Engineer: What surface does this nanobody cover on its target, a Myb/SANT-like domain-containing protein from Acorus calamus?

Target: MDPTMSRFMQKCLVEHAEKGMKIDNTFKRPAFIATARAVSEKFNVLCTDSNVENHLRTLKTKYSQIKRLKNMSGVGWDDTLKMITMDNDAYNEYVQAHVKDEPYLNKPIEIYDEMMIICGDDQATEVLHDQ

Starting nanobody: QVKLEESGGGLVQAGRSLRLSCAASEHISSFFAMGWFRQAPGKERESVAVIIIDDGRTSYADSVKGRFTISRDNAKKTLYLQMNSLKPEDTAVYYCAAFRLSSRSWSSWGQGTQVTVSS

Folding the sequences together gives this model.
């Protein structure tokens, strides 16, 4: 799926999640159907609810990788830029051995907030604001 | 765990009004969104009304638009649903729910309050 279609689909899914279609970390099927129709109409393509569901699965894998990196020792988090930060020397050494992680380090993560909402899992953090 | 406690349900005649309340055990500003859901016997739970906490945007099911109003009182940690012009089709258990930042879904639920609308 091309990046422009993916961003539009993610925005559609965020709206559906906000309106009650994501319950206990699971989207209701009508959300996938409505999103597929919106993508098909916007881009003049055949996009099915199965295509949306499959792409969400891909996004969940990507989000899981970002979460793992965000929780590594030796990294920081810039919440303004939505960026996993790493000292330049540590970054250069790390990416030589971990080439697949390079795109997610010391670079803003495009549309991170949307990805967090649609890809978030059932695991609540033990530390919450106002606990 | 956040606790959500609904009140205000009951038996009413069609055309009358009810106001539901939902008391939260923590400040509602900690939630991304709050809302009211309902479940009639033999049906899936459905969204009725939602409010996005940060900006106050609301959304309603088509079947209740113009009759129901969601509102909140941040100081009292309370969510409300004003239900006017009630119909027998509105009969259901009504649930207060929150979209928690940590779970990123509708995963915090009250126990529900029964609303029964007689013709």
């Amino acid at each position: 799926m091309d990046p422009t279609m993916s961003r539009f689909m993610q925005k559609c899914l965020v709206e559906h999640a906000e309106k009650g279609m994501k319950i206990d970390n699971t989207f209701k099927r009508p959300a996938f159907i409505a999103t597929a129709r919106a993508v098909s109409e916007k881009f003049n393509v055949l996009c099915t609810d199965s295509n949306v569901e499959n792409h969400l699965r891909t996004l969940k894998t990507k989000y899981s990788q970002i979460k793992r990196l965000k929780n590594m020792s030796g990294v920081g988090w810039d919440d303004t830029l939505k960026m996993i930060t790493m000292d330049n020397d540590a970054y250069n050494e790390y990416v030589q051995a971990h080439v697949k992680d390079e795109p997610y380090l010391n670079k803003p993560i495009e549309i991170y907030d949307e990805m967090m909402i649609i890809c978030g899992d059932d695991q609540a953090t033990e530390v919450l604001h106002d606990q | 765990q956040v606790k959500l406690e609904e009140s205000g349900g009951g038996l009413v005649q069609a055309g009358r009004s009810l106001r539901l309340s939902c008391a939260a055990s923590e400040h509602i500003s900690s939630f991304f969104a709050m809302g009211w859901f309902r479940q009639a016997p033999g049906k899936e739970r459905e969204s009725v009304a939602v409010i996005i906490i940060d900006d106050g945007r609301t959304s309603y099911a088509d079947s209740v638009k113009g009759r129901f109003t969601i509102s909140r009182d941040n100081a009292k940690k309370t969510l409300y649903l004003q239900m006017n012009s009630l119909k027998p089709e509105d009969t259901a258990v009504y649930y207060c729910a929150a979209f928690r930042l940590s779970s990123r879904s509708w995963s915090s639920w009250g126990q529900g309050t029964q609303v029964t609308v007689s013709s």

Analyst: The site spans the end of an early helix, the following loop and a stretch near the C-terminus. Every structure and binding effect here is a model's prediction, plausible perhaps, but never measured. Numbering runs sequentially along each chain, with no antibody scheme.

Engineer: The start is our first parent. What does R104D in CDR3 do?

Analyst: The parent has no reliable pose, so Arg104 has no known partners. Predicted affinity decreases. The variant is equally unsettled, leaving no contacts to explain why.

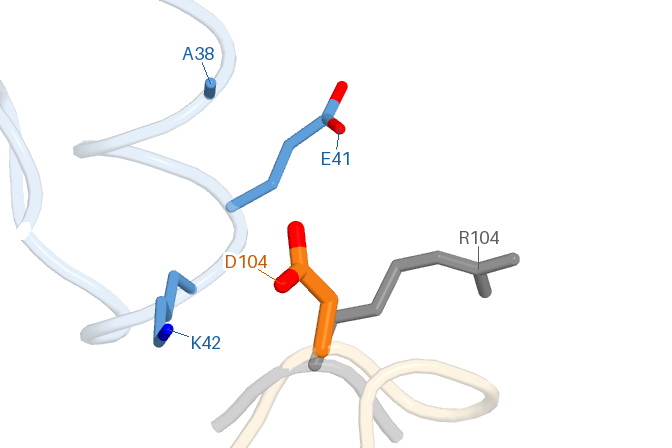
R104D near target Ala38, Glu41 and Lys42, with the old binder laid onto the new pose, the old side chain gray, the new orange and target residues blue. Each close-up shows one of several predicted models, with close polar atoms joined by dashes; only those that persist from model to model count as bonds in the text.

Engineer: And E26D in CDR1, with R104P and S105G in CDR3?

Analyst: None of the old residues has dependable contacts. Together the edits decrease predicted affinity. The pose stays uncertain, and no single edit can be blamed.

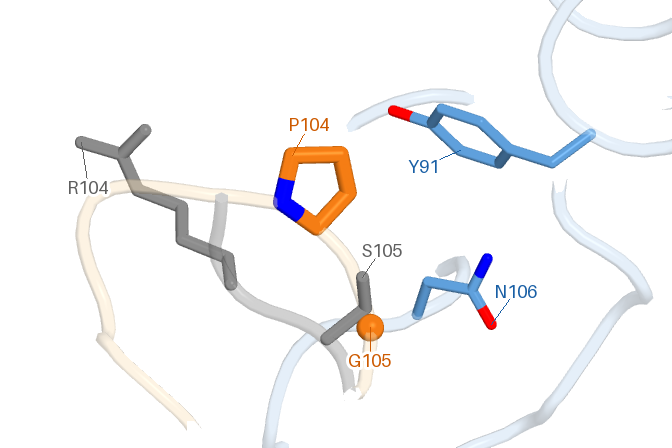
R104P and S105G near target Tyr91 and Asn106, with the old binder laid onto the new pose.

Engineer: What about S59D in CDR2?

Analyst: Ser59 also lacks an assignable partner. Predicted affinity increases sharply, and this variant becomes the parent. A pose emerges with Asp59 against target Lys19. Opposite charges may help position the binder, though no salt bridge is modelled.

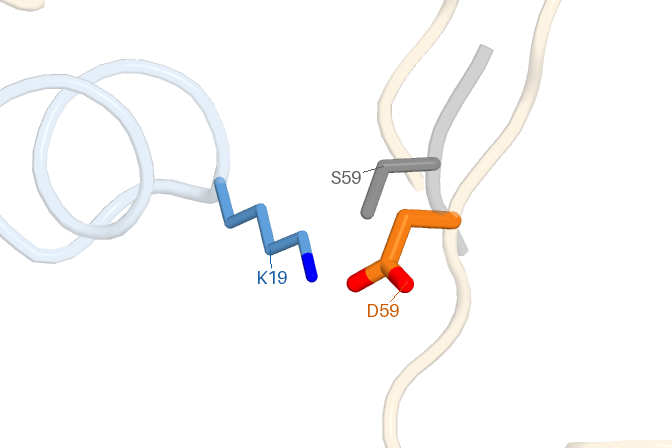
S59D beside target Lys19.

Engineer: Suppose we combine F32Y in CDR1 with L101P and R104K.

Analyst: Phe32 rests on target Glu18, and Leu101 grazes Asp121. Arg104 lies against Ile117 and hydrogen-bonds to its backbone, while its own backbone bonds to Lys22. The set decreases predicted affinity. Tyr32 gains a hydrogen bond to Glu18, but Lys104 loses Ile117, Pro101 makes no lasting contact, and binder Phe99 leaves Glu18. Those losses may outweigh the gain.

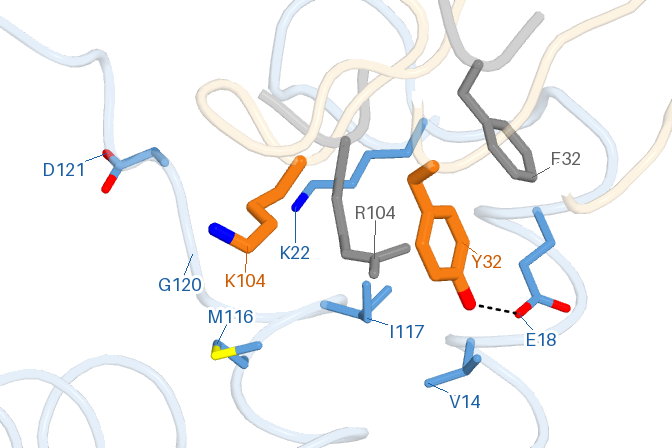
R104K and F32Y among target residues including Glu18, Lys22 and Ile117.

Engineer: How does S105P fare alone?

Analyst: Ser105 hydrogen-bonds to the target backbone at Lys22, Asp24 and Asn25. There is a large decrease in predicted affinity, and the pose becomes unreliable. Proline lacks both a hydroxyl and a backbone NH, and its ring restricts the chain, which probably spoils the fit between the loops.

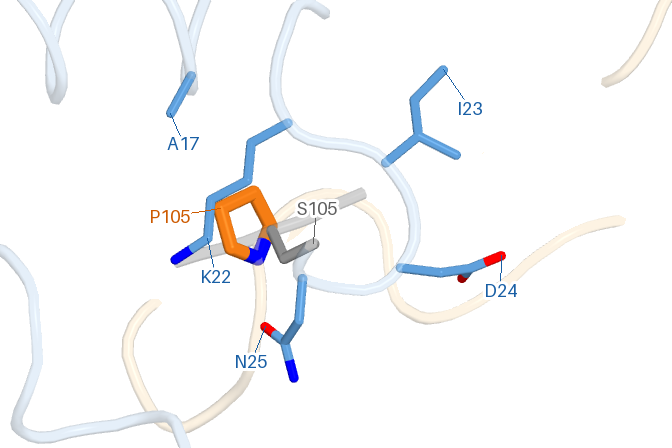
S105P near target Lys22, Asp24 and Asn25, with the variant laid onto the parent's pose.

Engineer: And S102R, earlier in CDR3?

Analyst: Ser102 only brushes target Asp121, Asp122 and Thr125. Predicted affinity is essentially unchanged, so the parent stays. Arg102 forms a salt bridge and a backbone hydrogen bond with Asp121. The cost of shedding water and immobilizing a long side chain may cancel their benefit.

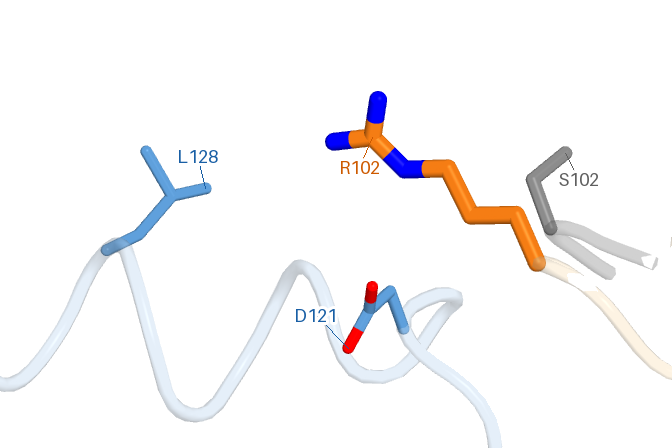
S102R with target Asp121 and Leu128.

Engineer: What about arginine further along, S107R?

Analyst: Ser107 makes slight contact with target Asp24. Predicted affinity decreases steeply, and no trustworthy pose remains. The serine's contacts don't explain this; perhaps a larger residue disturbs the shape of CDR3.

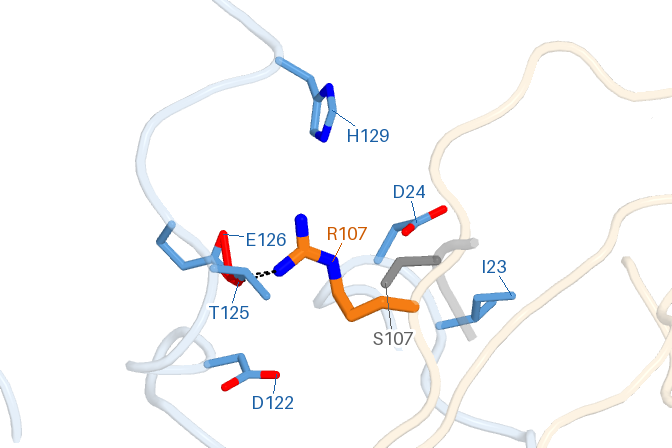
S107R near target Asp24, Asp122 and Glu126.

Engineer: What happens with R100T?

Analyst: Arg100, in CDR3, has no consistent target contact. The edit decreases predicted affinity. Thr100 has none either, but binder Phe99 loses Glu18, and Arg104 and Ser105 lose their bonds to the backbones of Ile117 and Lys22. Arg100 may support the loop indirectly.

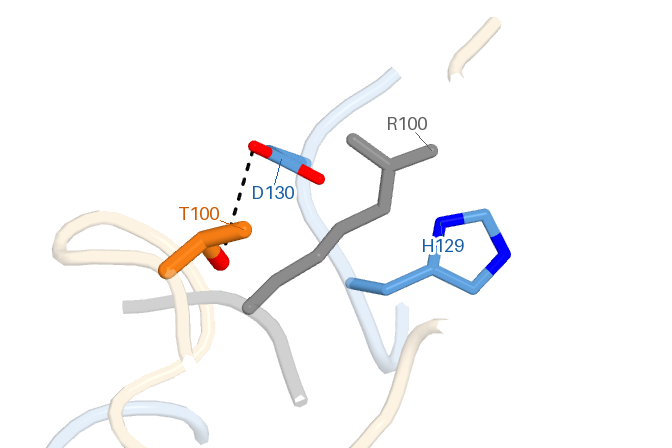
R100T with target His129 and Asp130.

Engineer: Back at 107, what does S107D do?

Analyst: It replaces the serine that grazes target Asp24, and predicted affinity decreases. The pose shifts, leaving Asp107 lightly touching Gln123. Binder Glu44 gains a salt bridge to Lys28, but Arg104 loses its bonds to Lys22 and Ile117 and approaches the like-charged Lys82. With both charges disfavored, 107 may need a small, neutral residue.

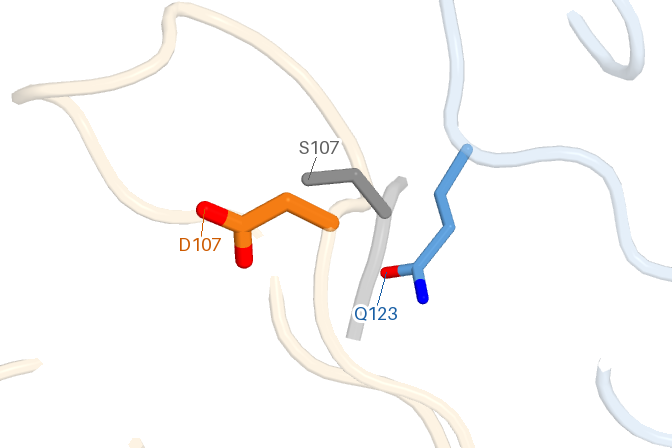
S107D near target Gln123, with the old binder laid onto the new pose.

Engineer: Take F32Y, F99M and R104W together.

Analyst: Phe32 contacts target Glu18, Phe99 covers Ala17 and Glu18, and Arg104 bonds to Lys22 and Ile117. Predicted affinity holds about level, and the parent remains. Tyr32 hydrogen-bonds to Glu18, which also gains a salt bridge from binder Arg57. However, Met99 scarcely reaches Ala17 and Glu18, and Trp104 rests on Ile117 without arginine's hydrogen bonds. Gains and losses plausibly cancel.

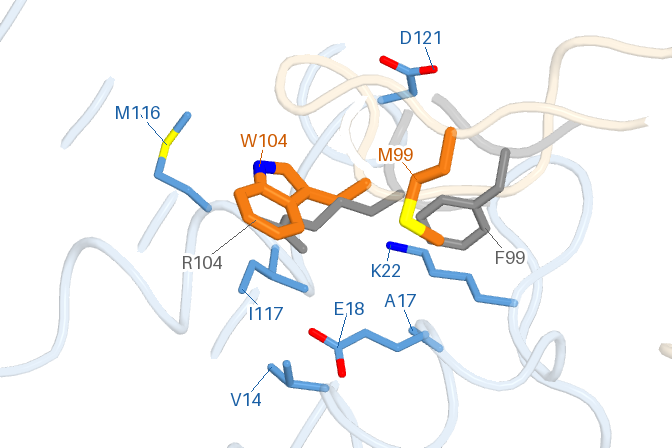
R104W and F99M among target residues including Ala17, Glu18 and Ile117.

Engineer: What of D59Y, F99Y and S105N?

Analyst: Asp59 meets target Lys19, Phe99 sits on Ala17 and Glu18, and Ser105 binds the Lys22 loop. This combination decreases predicted affinity. The binder docks differently, with Tyr99 on Asp78, Leu81 and Met83, Tyr59 grazing Pro108, and Asn105 unengaged. Changing several anchors at once probably undoes the parent's pose.

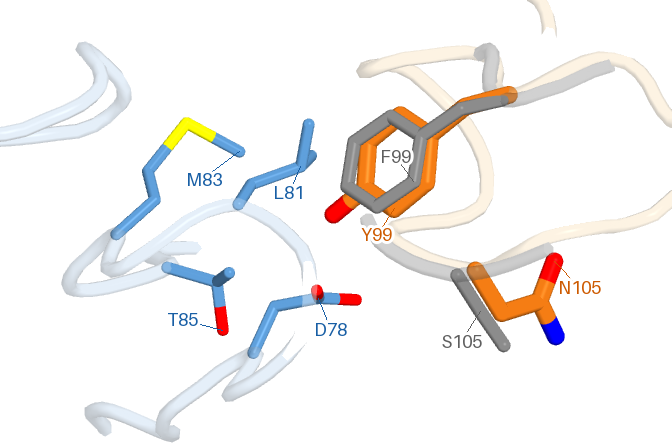
F99Y and S105N with target Asp78, Leu81 and Met83, the old binder laid onto the new pose.

Engineer: And D59E alone?

Analyst: Asp59 lies against target Lys19. Predicted affinity hardly moves, so Asp59 stays. Glu59 keeps the contact, suggesting that charge matters more than length here.

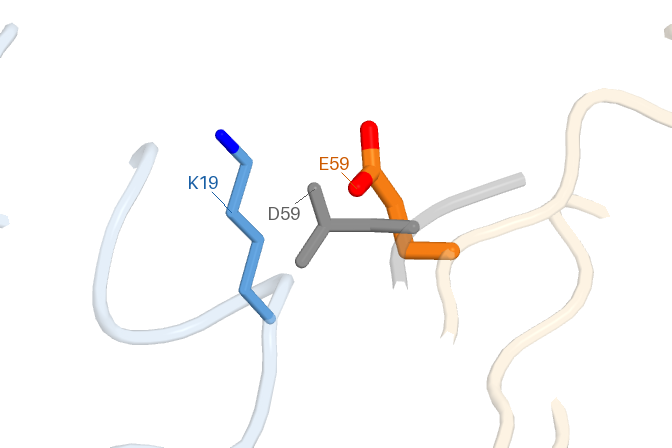
D59E beside target Lys19.

Engineer: How about F31L in CDR1?

Analyst: Phe31 has no stable contact with the target. Predicted affinity increases, making this the new parent. Leu31 makes no steady contact either, and Ser105 loses its bonds to the Lys22 and Asp24 backbones. The contacts don't account for the gain.

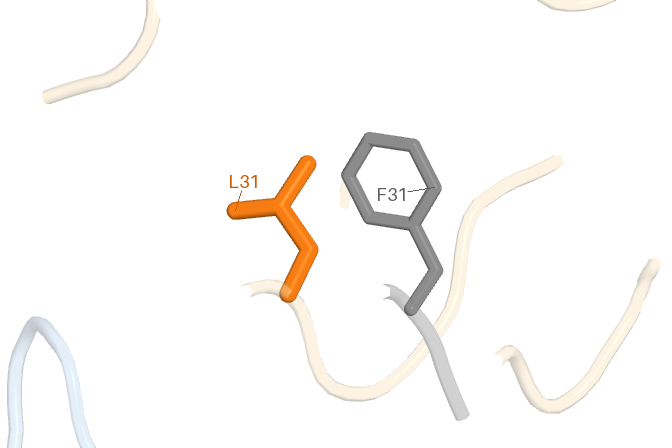
F31L, with no target residue close enough to draw.

Engineer: What do F32Y, D54N and R104W do on that parent?

Analyst: Phe32 rests on target Glu18, while Asp54 in CDR2 has no steady partner. Arg104 now bonds to the backbones of Met116 and Ile117 and contacts Ile118 and Gly120. A large increase in predicted affinity follows, and all three edits carry forward.

Trp104 hydrogen-bonds to the Val14 backbone and nestles against Val14, Glu18, Ile117, Ile118 and Leu128, a mostly hydrophobic patch that suits an indole ring. Tyr32 bonds to Glu18 and reaches Leu128, binder Arg57 forms a salt bridge with Glu18, and Asn54 stays unengaged. No edit earns sole credit. F32Y and R104W gave no net gain alongside F99M, so keeping Phe99 may matter, though positions 31 and 54 also differ.

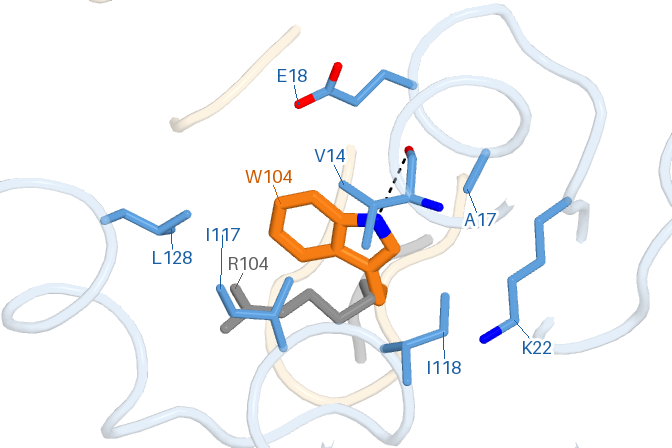
R104W among target residues including Val14, Ile117, Ile118 and Leu128.

Engineer: And D59G with S105I and S107I?

Analyst: Asp59 contacts target Lys19, Ser105 touches Lys22 and bonds to the Asn25 backbone, and Ser107 skims Asp24. Predicted affinity decreases greatly, and the pose is no longer dependable. Losing the acid and adding branched bulk to CDR3 could each contribute.

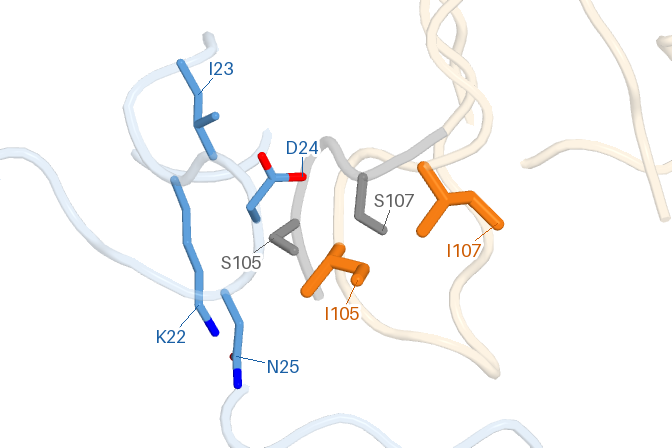
S105I and S107I near target Lys22, Asp24 and Asn25, with the variant laid onto the parent's pose.

Engineer: Which design is best overall?

Analyst: The one carrying F31L, F32Y, D54N, S59D and R104W. Its interface is confidently modelled, and its predicted affinity is far above the start's.

Final nanobody: QVKLEESGGGLVQAGRSLRLSCAASEHISSLYAMGWFRQAPGKERESVAVIIINDGRTDYADSVKGRFTISRDNAKKTLYLQMNSLKPEDTAVYYCAAFRLSSWSWSSWGQGTQVTVSS

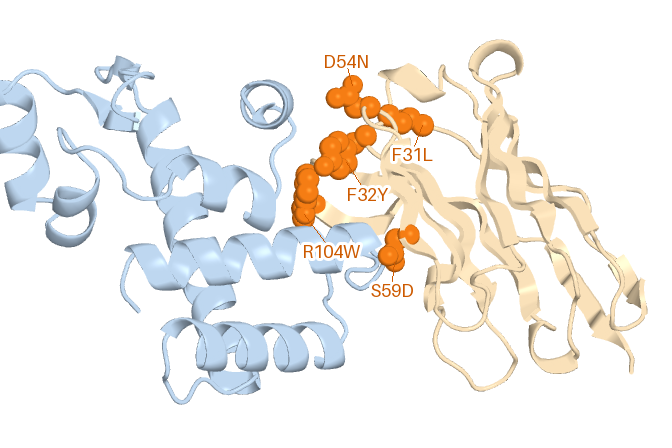
The final complex, with the target pale blue, the binder pale orange and the side chains that differ from the start as orange spheres.

Engineer: So what does this target want from a binder?

Analyst: The predictions favor an acid at binder position 59 beside target Lys19. As a set, they favor Trp104 on the hydrophobic patch, with Tyr32, Arg57 and Phe99 around target Glu18. The target's Lys22 to Asn25 loop takes hydrogen bonds from Ser105 and the backbones of Ser103 and Trp106. In the framework, Phe37 and Trp109 cover target Ile23, and Glu44 pairs with Lys28.

Leu31 and Arg100 are preferred despite making no steady contact, while an added salt bridge from 102 brings no predicted gain. The predictions argue against proline at 105, either charge at 107, and replacing several anchors together.